A binder for this site on a bacterial VapC family toxin, from a type II toxin-antitoxin system, had a mixed chemical problem to solve. Aliphatic and aromatic side chains lay among serines, aspartates and lysines, so covering the greasy parts also meant accommodating polar groups that would otherwise face water.

The target sequence: MKGKMPGTYLLDTAPLIYLMSNEDSVPSAVRRELADPGSEVFYSQISLWEIQIKYQLGKLPMSDEPAVVLPRELARYGFTKLDLTDAGIFGLSRLPSVHRDPFDRLLIVQAKLTGSTLVSPDKIFSKYPITIFW

The starting design, a 91-residue minibinder: MIEPQHPAIQEGEARVHRLEDEAEAIGIEYEDWTPEEQAVADRMDDAYDEVFQLQKNDENNSPEERARIVAALHREADAFEAVIAELRRRQ

A model of the two together, with the target as the first chain:
């Protein structure tokens, strides 16, 4: 009998922020799956870039600079960095023009290229040919 | 630590997740809920999405708009609690 299969996950920026601020903003089923030792959980440099921008604009207060907070929290969770590659960038040309957010669009390409399930509450991602978990 | 810029939004989101967990634990499938119960669940889901979009697109909203939309989420969550109570009674 097939039990629950471990998955490969890519975190959208919002869940990454929630996990570092208030975990209760992430559904308990999602938190359990991300904590499962059989799961591969990735974060993207795109999310680090988006967080850095929001921090500099004063929209995301933090206890210290992102360069201090983010590596520490990512290490604590054991999330694996998923590098942005040339293929990830050029893959944008094969993506439907559903919306314009460049951070979202690059995350979608990264999820497609790695076969990862994108972890996000944002319903806009359901309009793309990727698997969403929330 | 990252500080929530709008704690009321995150509190509302957390409430929704707790209520969804409670509903799932009852074990009655959404398809077996009444149309009225389904409509309540759908409205709460729509309100949740609206709250999320406010936080994601923060730079063009006001504190008054945020308060109104968060209050709307709690009203839909209150209605969903009544659905949960009814589902528990039927089980």
């Amino acid at each position: 009998m097939k039990g629950k299969m471990p998955g490969t996950y890519l975190l959208d920026t919002a869940p990454l922020i929630y996990l570092m601020s208030n975990e209760d903003s992430v559904p308990s089923a999602v938190r359990r799956e991300l904590a499962d030792p059989g799961s591969e959980v990735f974060y993207s440099q795109i999310s680090l870039w988006e967080i850095q921008i929001k921090y500099q604009l004063g929209k995301l207060p933090m206890s210290d600079e992102p360069a201090v907070v983010l590596p520490r929290e990512l290490a604590r969770y054991g999330f694996t960095k998923l590098d942005l590659t040339d293929a990830g960038i050029f893959g944008l040309s094969r993506l439907p023009s559903v919306h314009r957010d460049p951070f979202d669009r690059l995350l979608i390409v990264q999820a497609k290229l790695t076969g990862s399930t994108l972890v996000s509450p944002d319903k806009i991602f359901s309009k793309y040919p990727i698997t969403i978990f929330w | 630590m990252i500080e929530p810029q709008h704690p009321a939004i995150q509190e509302g989101e957390a409430r929704v997740h707790r209520l969804e967990d409670e509903a799932e634990a009852i074990g009655i499938e959404y398809e077996d809920w009444t149309p009225e119960e389904q409509a309540v669940a759908d409205r709460m889901d729509d309100a949740y999405d609206e709250v999320f979009q406010l936080q994601k697109n923060d730079e063009n909203n006001s504190p008054e708009e945020r308060a109104r939309i968060v209050a709307a989420l709690h009203r839909e969550a209150d209605a969903f609690e009544a659905v949960i109570a009814e589902l528990r009674r039927r089980q």

Every structure and binding verdict here was computed, not measured. Each design was made from the best one so far, the baseline, and compared with it. Edits were carried forward only where I say so.

Methionine in place of Ala14 and glutamate in place of His17, both in the binder's first helix, were checked in silico and looked like a large downgrade. Ala14 had rested against target Asp24, while His17 had hydrogen-bonded to the backbone of target Ser25 and touched Ser25, Pro27 and Trp134. The variant had no reliable pose. Crowding at position 14 or a new negative charge near target Asp24 could have been responsible, but the edits were not separated.

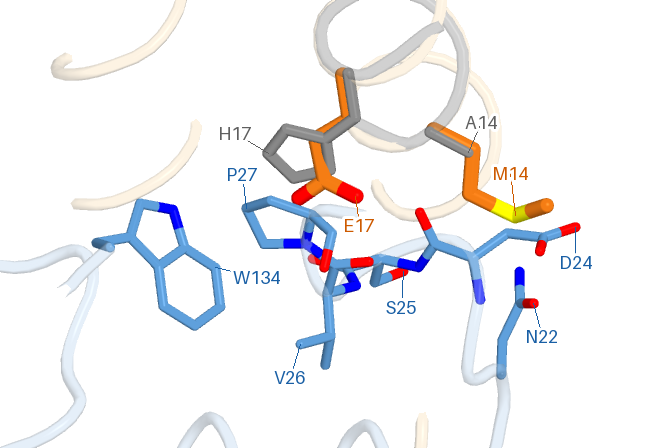
Methionine in place of Ala14 and glutamate in place of His17, laid onto the earlier pose near target Asp24, Ser25 and Pro27, with old side chains gray, new ones orange and target residues blue. The close-ups each come from a single predicted structure, whose polar contacts are dashed; a bond that most other predictions lack is treated as absent in the text.

For the variant with phenylalanine in place of Ile2, in the binder's N-terminal loop, predicted binding deteriorated sharply. Ile2 had nestled among target Ile17, Met20, Ser21, Leu60 and Met62, with a backbone hydrogen bond to Met20. Afterwards the binder could not be placed with confidence. Both residues are hydrophobic, so the likely trouble was a rigid ring too large for the pocket.

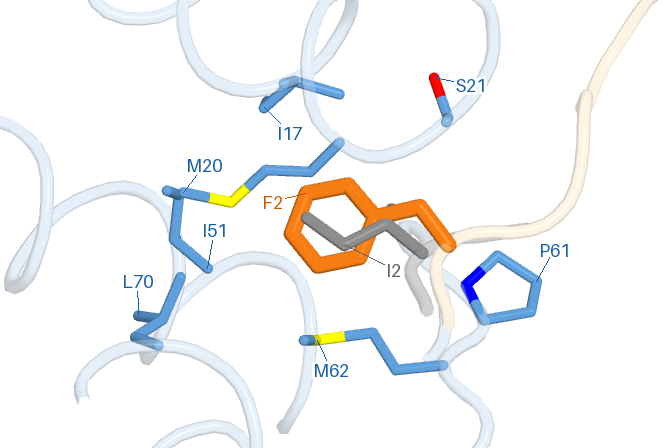
Phenylalanine in place of Ile2, with target Ile17, Met20, Ser21 and Met62.

Next came tryptophan in place of Glu3 in the same loop, and predicted affinity was roughly maintained. Glu3 had lain against target Pro61 and shared a backbone hydrogen bond with it, whereas the indole lay on target Ile17 and Leu60. Binder Met1 and Ile2 lost some contacts, and binder Glu13 gained a hydrogen bond to target Ser25. New packing may have offset the lost backbone pairing.

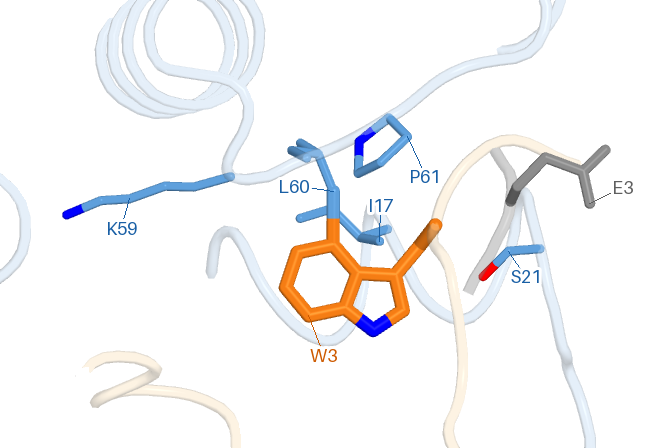
Tryptophan in place of Glu3, with target Ile17, Leu60 and Pro61.

Modelled together, arginine in place of binder Ala14 and tyrosine in place of Lys56 looked like a major step down. Lys56, in the second helix, had formed salt bridges with target Asp104 and Asp122, which neutral tyrosine cannot do. Arginine also put a long side chain where a methyl group had met target Asp24. No dependable pose emerged, and either edit could have done the damage.

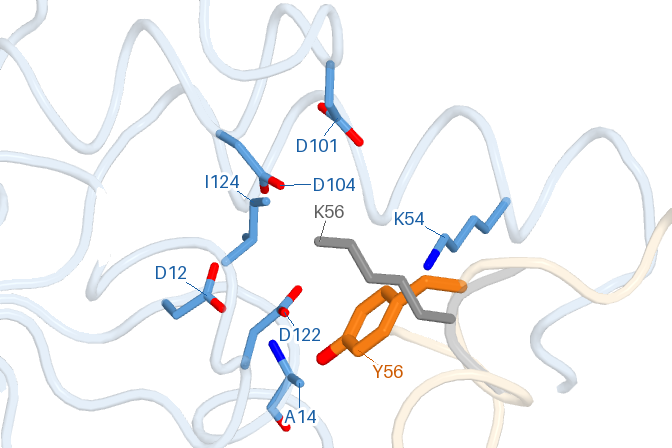
Tyrosine in place of Lys56, laid onto the earlier pose near target Asp101, Asp104 and Asp122.

With valine in place of Phe52 and tryptophan in place of Gln55, both in the second helix, binding was predicted to weaken. Phe52 had covered target Ala14, Tyr18, Pro121 and Asp122, and Gln55 had hydrogen-bonded to that same tyrosine. The new pose was too uncertain to read. Valine plausibly left the patch underfilled, although the bulky tryptophan may also have interfered.

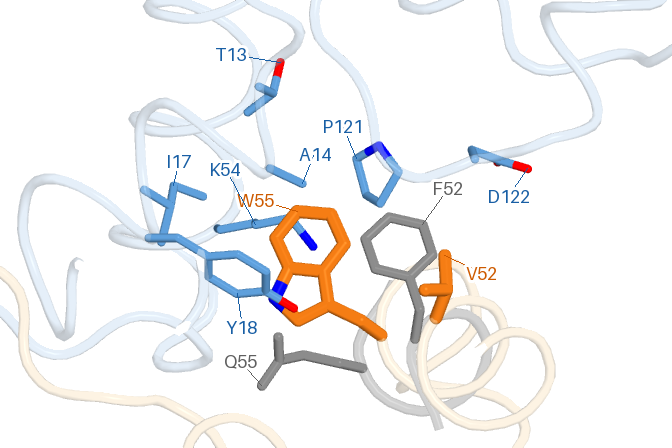
Valine in place of Phe52 and tryptophan in place of Gln55, with target Ala14, Tyr18, Pro121 and Asp122.

The next design put methionine in place of Glu13 in the first helix. Predicted affinity improved, and this became the baseline. A hydrogen bond to target Tyr18 gave way to packing against it, suggesting that a flexible nonpolar chain suited the ring better than a carboxylate, which is costly to take out of water. Binder Pro4 also gained contact with target Ser21, and Gln10 with target Tyr18 and Ser25. Binder Ile2 drew away from target Ile17, and His17 lost its bond to the Ser25 backbone.

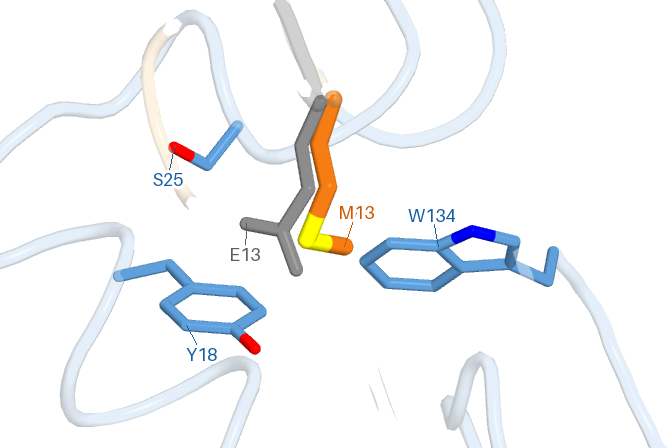
Methionine in place of Glu13, with target Tyr18, Ser25 and Trp134.

In silico, leucine in place of Lys56 plus alanine in place of Glu59, in the loop after the second helix, looked like a severe downgrade. These binder residues had made salt bridges, Lys56 with target Asp104 and Asp122, and Glu59 with target Lys59. No credible pose remained. Leaving those target charges without partners was a likely cause, though each edit's share was unknown.

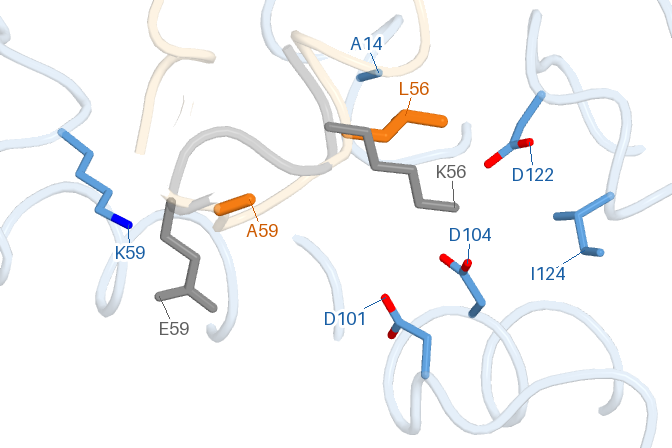
Leucine in place of Lys56 and alanine in place of Glu59, laid onto the earlier pose near target Lys59, Asp104 and Asp122.

For alanine in place of Glu3 with proline in place of Glu59, expected binding deteriorated. Alanine kept the packing and backbone bond to target Pro61, while proline touched target Lys59 without the former salt bridge. Binder Gln5 took over contacts with target Tyr18 and Ser25 from Gln10, and Ile2 lost its backbone bond to target Met20. The missing charge pair or a stiffer loop might explain the result, but alanine could not be cleared.

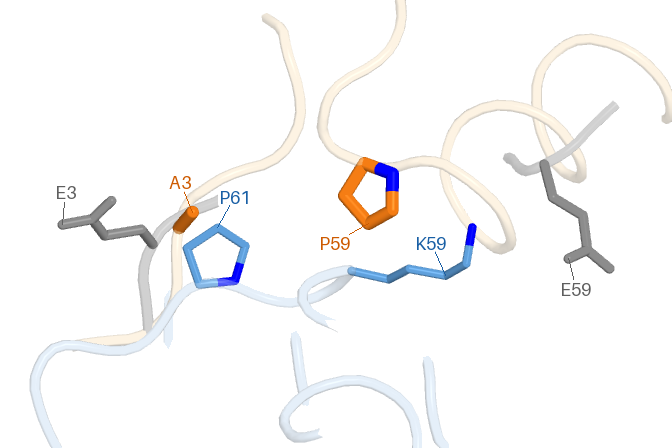
Alanine in place of Glu3 and proline in place of Glu59, with target Lys59 and Pro61.

Phenylalanine in place of Ile2 was then tried on the baseline carrying Met13. Predicted affinity worsened greatly. Isoleucine had been sitting against target Met20, Ser21, Leu60 and Met62, and the aromatic variant again had no well-defined placement. The same result in both backgrounds strengthened the inference that this pocket had limited room.

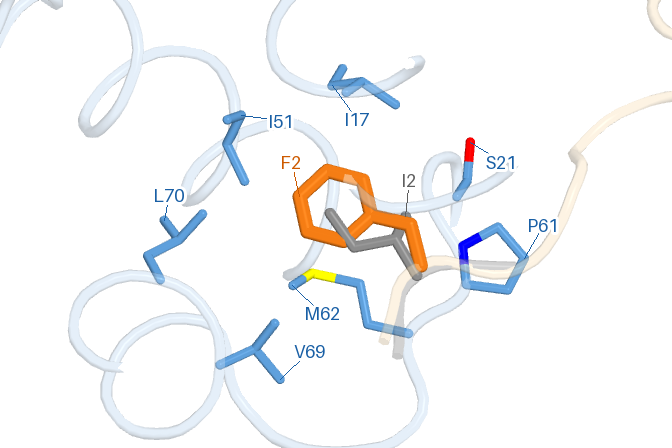
Phenylalanine in place of Ile2, with target Ile17, Ser21, Met62 and Val69.

Glutamine in place of Asp49, in the second helix, looked like an upgrade in silico and joined Met13 in the baseline. Aspartate had only leaned on target Lys123. Glutamine kept that contact and added hydrogen bonds to the backbone of target Pro121 and Lys123. Its longer reach and ability to donate hydrogen bonds probably helped, as may the removal of a negative charge near target Asp122.

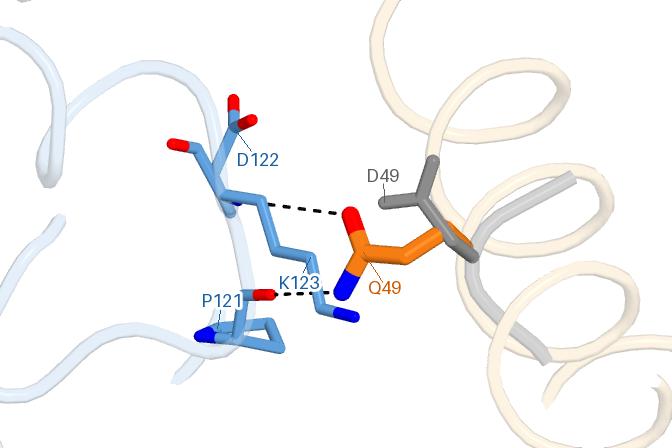
Glutamine in place of Asp49, with target Pro121, Asp122 and Lys123.

With glutamate in place of Lys56, binding was predicted to fall steeply. The salt bridges to target Asp104 and Asp122 vanished, and although glutamate paired with target Lys54, it also came close to the like charge of target Glu50. Binder Gln10 lost contact with target Tyr18, and Asp58 its bridge to target Lys59. This lone edit gave the clearest evidence that the acidic patch favored a cation.

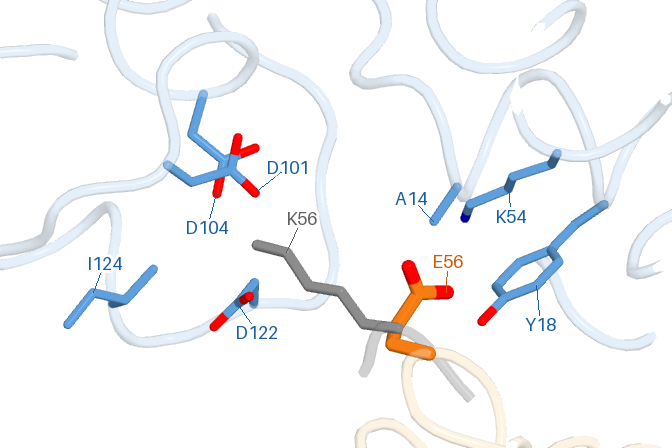
Glutamate in place of Lys56, with target Lys54, Asp104 and Asp122.

Serine in place of Gln10, in the first helix, came next. Computed affinity held about level, so the baseline stood. Glutamine had touched target Tyr18 and Ser25 and hydrogen-bonded to Ser21 and Ser25, whereas serine simply met target Asn22. Binder Gln5 picked up target Leu60, and Asp58 lost its salt bridge. Perhaps the glutamine's hydrogen bonds were worth little more than those it could make with water.

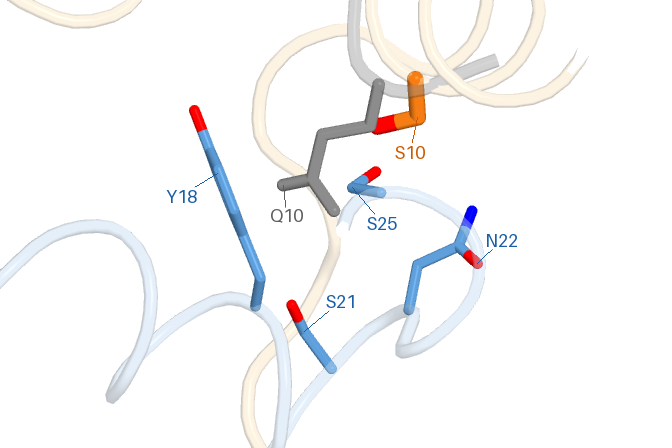
Serine in place of Gln10, with target Tyr18, Ser21, Asn22 and Ser25.

When modelled, glutamine in place of Glu37 and aspartate in place of Gln49, both in the second helix, looked like a downgrade. Position 37 had no lasting contact with the target in either form. Aspartate still touched target Lys123 but gave up the backbone bonds to Pro121 and Lys123. That reversal was the likelier cause, since the opposite edit had helped on its own.

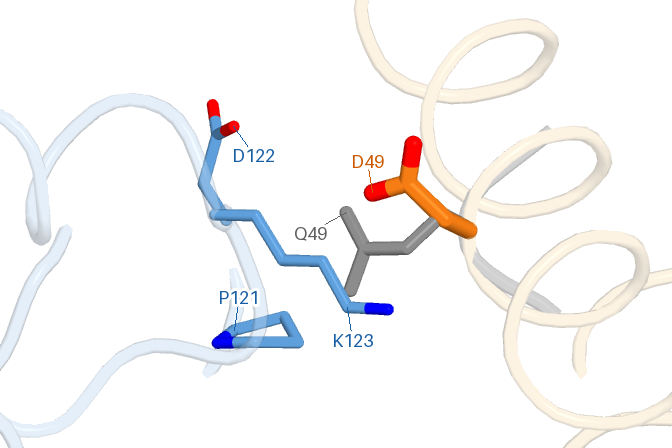
Aspartate in place of Gln49, with target Pro121, Asp122 and Lys123.

For the variant with leucine in place of Met13, predicted binding declined. Both side chains lay against target Tyr18. Elsewhere, binder Ile2 regained target Ile17, and Asp58 lost its bridge to target Lys59. These contacts did not clearly explain the drop, though unbranched methionine may have fitted the ring more closely.

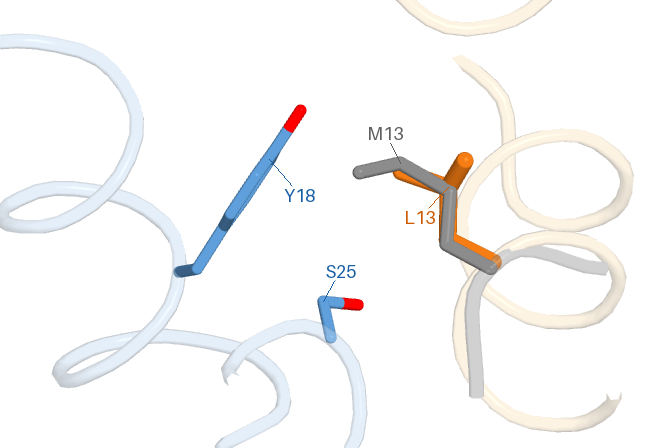
Leucine in place of Met13, with target Tyr18 and Ser25.

Another design carried methionine in place of Glu11 and phenylalanine in place of His17, both in the first helix. Modelled affinity worsened drastically. Glu11 had made no consistent target contact, while His17 had lain along target Ser25, Val26 and Pro27 and hydrogen-bonded to the Asp24 backbone. The variant yielded no trustworthy pose. Phenylalanine's ring cannot make that bond, which made it the main suspect, although it was never tested alone.

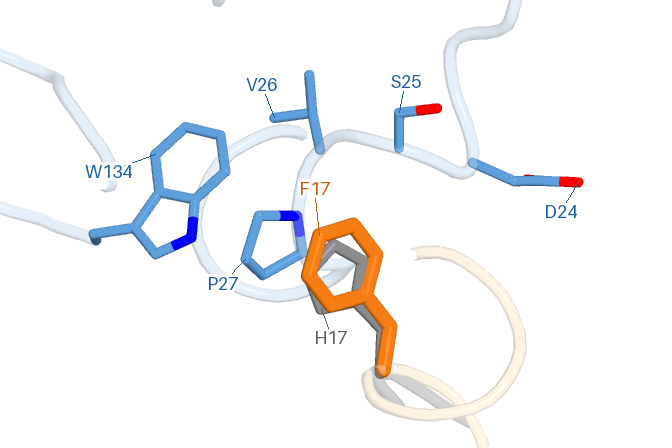
Phenylalanine in place of His17, laid onto the earlier pose near target Asp24, Ser25, Val26 and Pro27.

Checked in silico, aspartate in place of Gln55 looked like a wash. The shorter side chain preserved the hydrogen bond to target Tyr18, while binder Ile2 gained contact with target Ile17, and Gln5 with target Lys59. A tyrosine hydroxyl can donate to an amide or a carboxylate, so either partner apparently served.

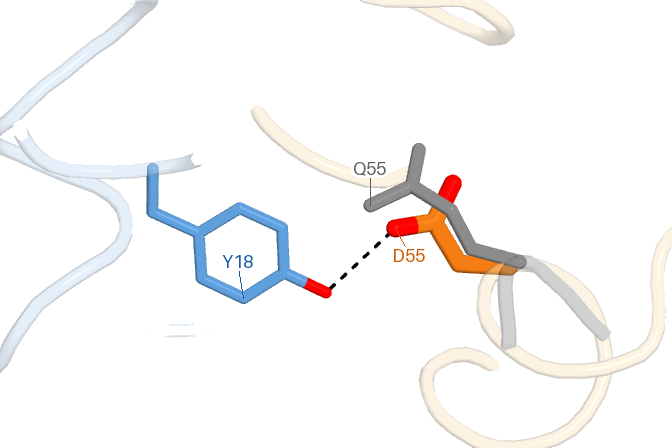
Aspartate in place of Gln55, with target Tyr18.

With valine in place of Ile2, binding was expected to persist largely unchanged. Valine touched the same target residues, Met20, Ser21, Leu60 and Met62, although the backbone bond to Met20 was gone. The pocket seemed to accept a slightly smaller branched side chain far more readily than an aromatic one.

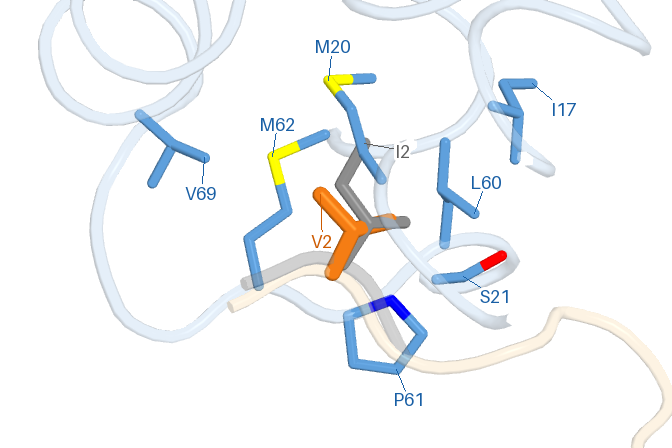
Valine in place of Ile2, with target Met20, Ser21, Leu60 and Met62.

Then came serine in place of Gln10 together with alanine in place of Leu54, in the second helix. Predicted affinity improved, and both edits were kept. Serine again traded the glutamine's contacts for target Asn22, and binder Ile2 lost its backbone bond to target Met20. Position 54 had no stable target contact before or after. Since serine alone had been neutral, the gain pointed to Ala54, by itself or in combination with Ser10, but the contacts did not show why.

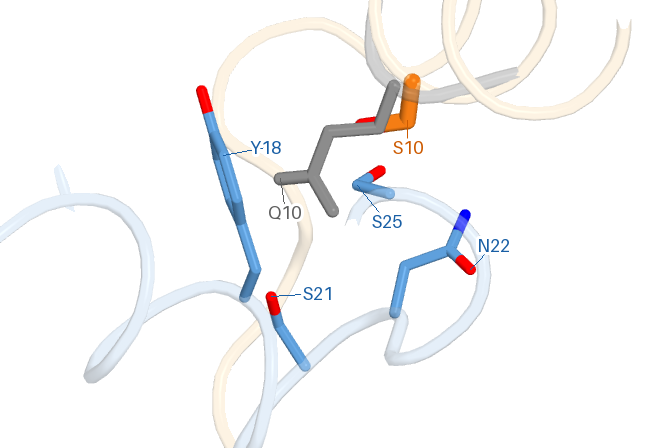
Serine in place of Gln10, with target Tyr18, Ser21, Asn22 and Ser25.

That design, carrying Ser10, Met13, Gln49 and Ala54, was the best overall. It had a confidently modelled interface and was predicted to bind far better than the start.

Its sequence: MIEPQHPAISEGMARVHRLEDEAEAIGIEYEDWTPEEQAVADRMDDAYQEVFQAQKNDENNSPEERARIVAALHREADAFEAVIAELRRRQ

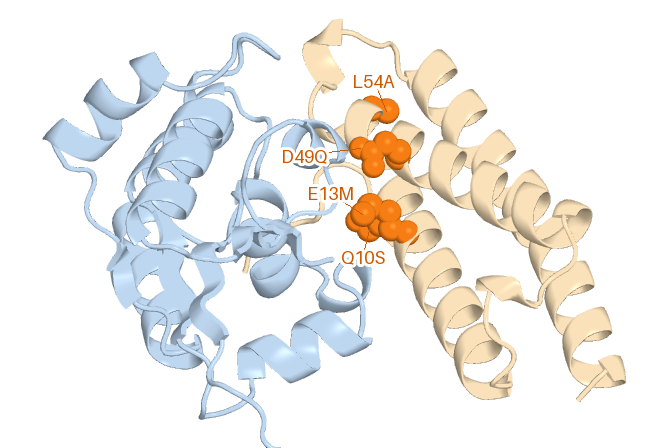
The whole final complex, with the target pale blue, the binder pale orange and the side chains that differ from the start as orange spheres.

For this target, the predictions favored a compact branched side chain, isoleucine or valine, at binder position 2, facing target Met20, Leu60 and Met62. Around target Tyr18 they favored methionine at 13 over glutamate or leucine, and accepted either glutamine or aspartate as a hydrogen-bond partner at 55. They preferred glutamine at 49 for reaching the backbone of target Pro121 and Lys123, and lysine at 56 opposite target Asp104 and Asp122. The binder's small Ala14, hydrogen-bonding His17, aromatic Phe52 and acidic Glu59 also seemed worth keeping, although each was changed only alongside another edit. Ser10 and Ala54 were favored as a pair. The clearest things to avoid were phenylalanine at 2 and a negative charge at 49 or 56, and every design that gave up Lys56 was predicted to bind far more weakly.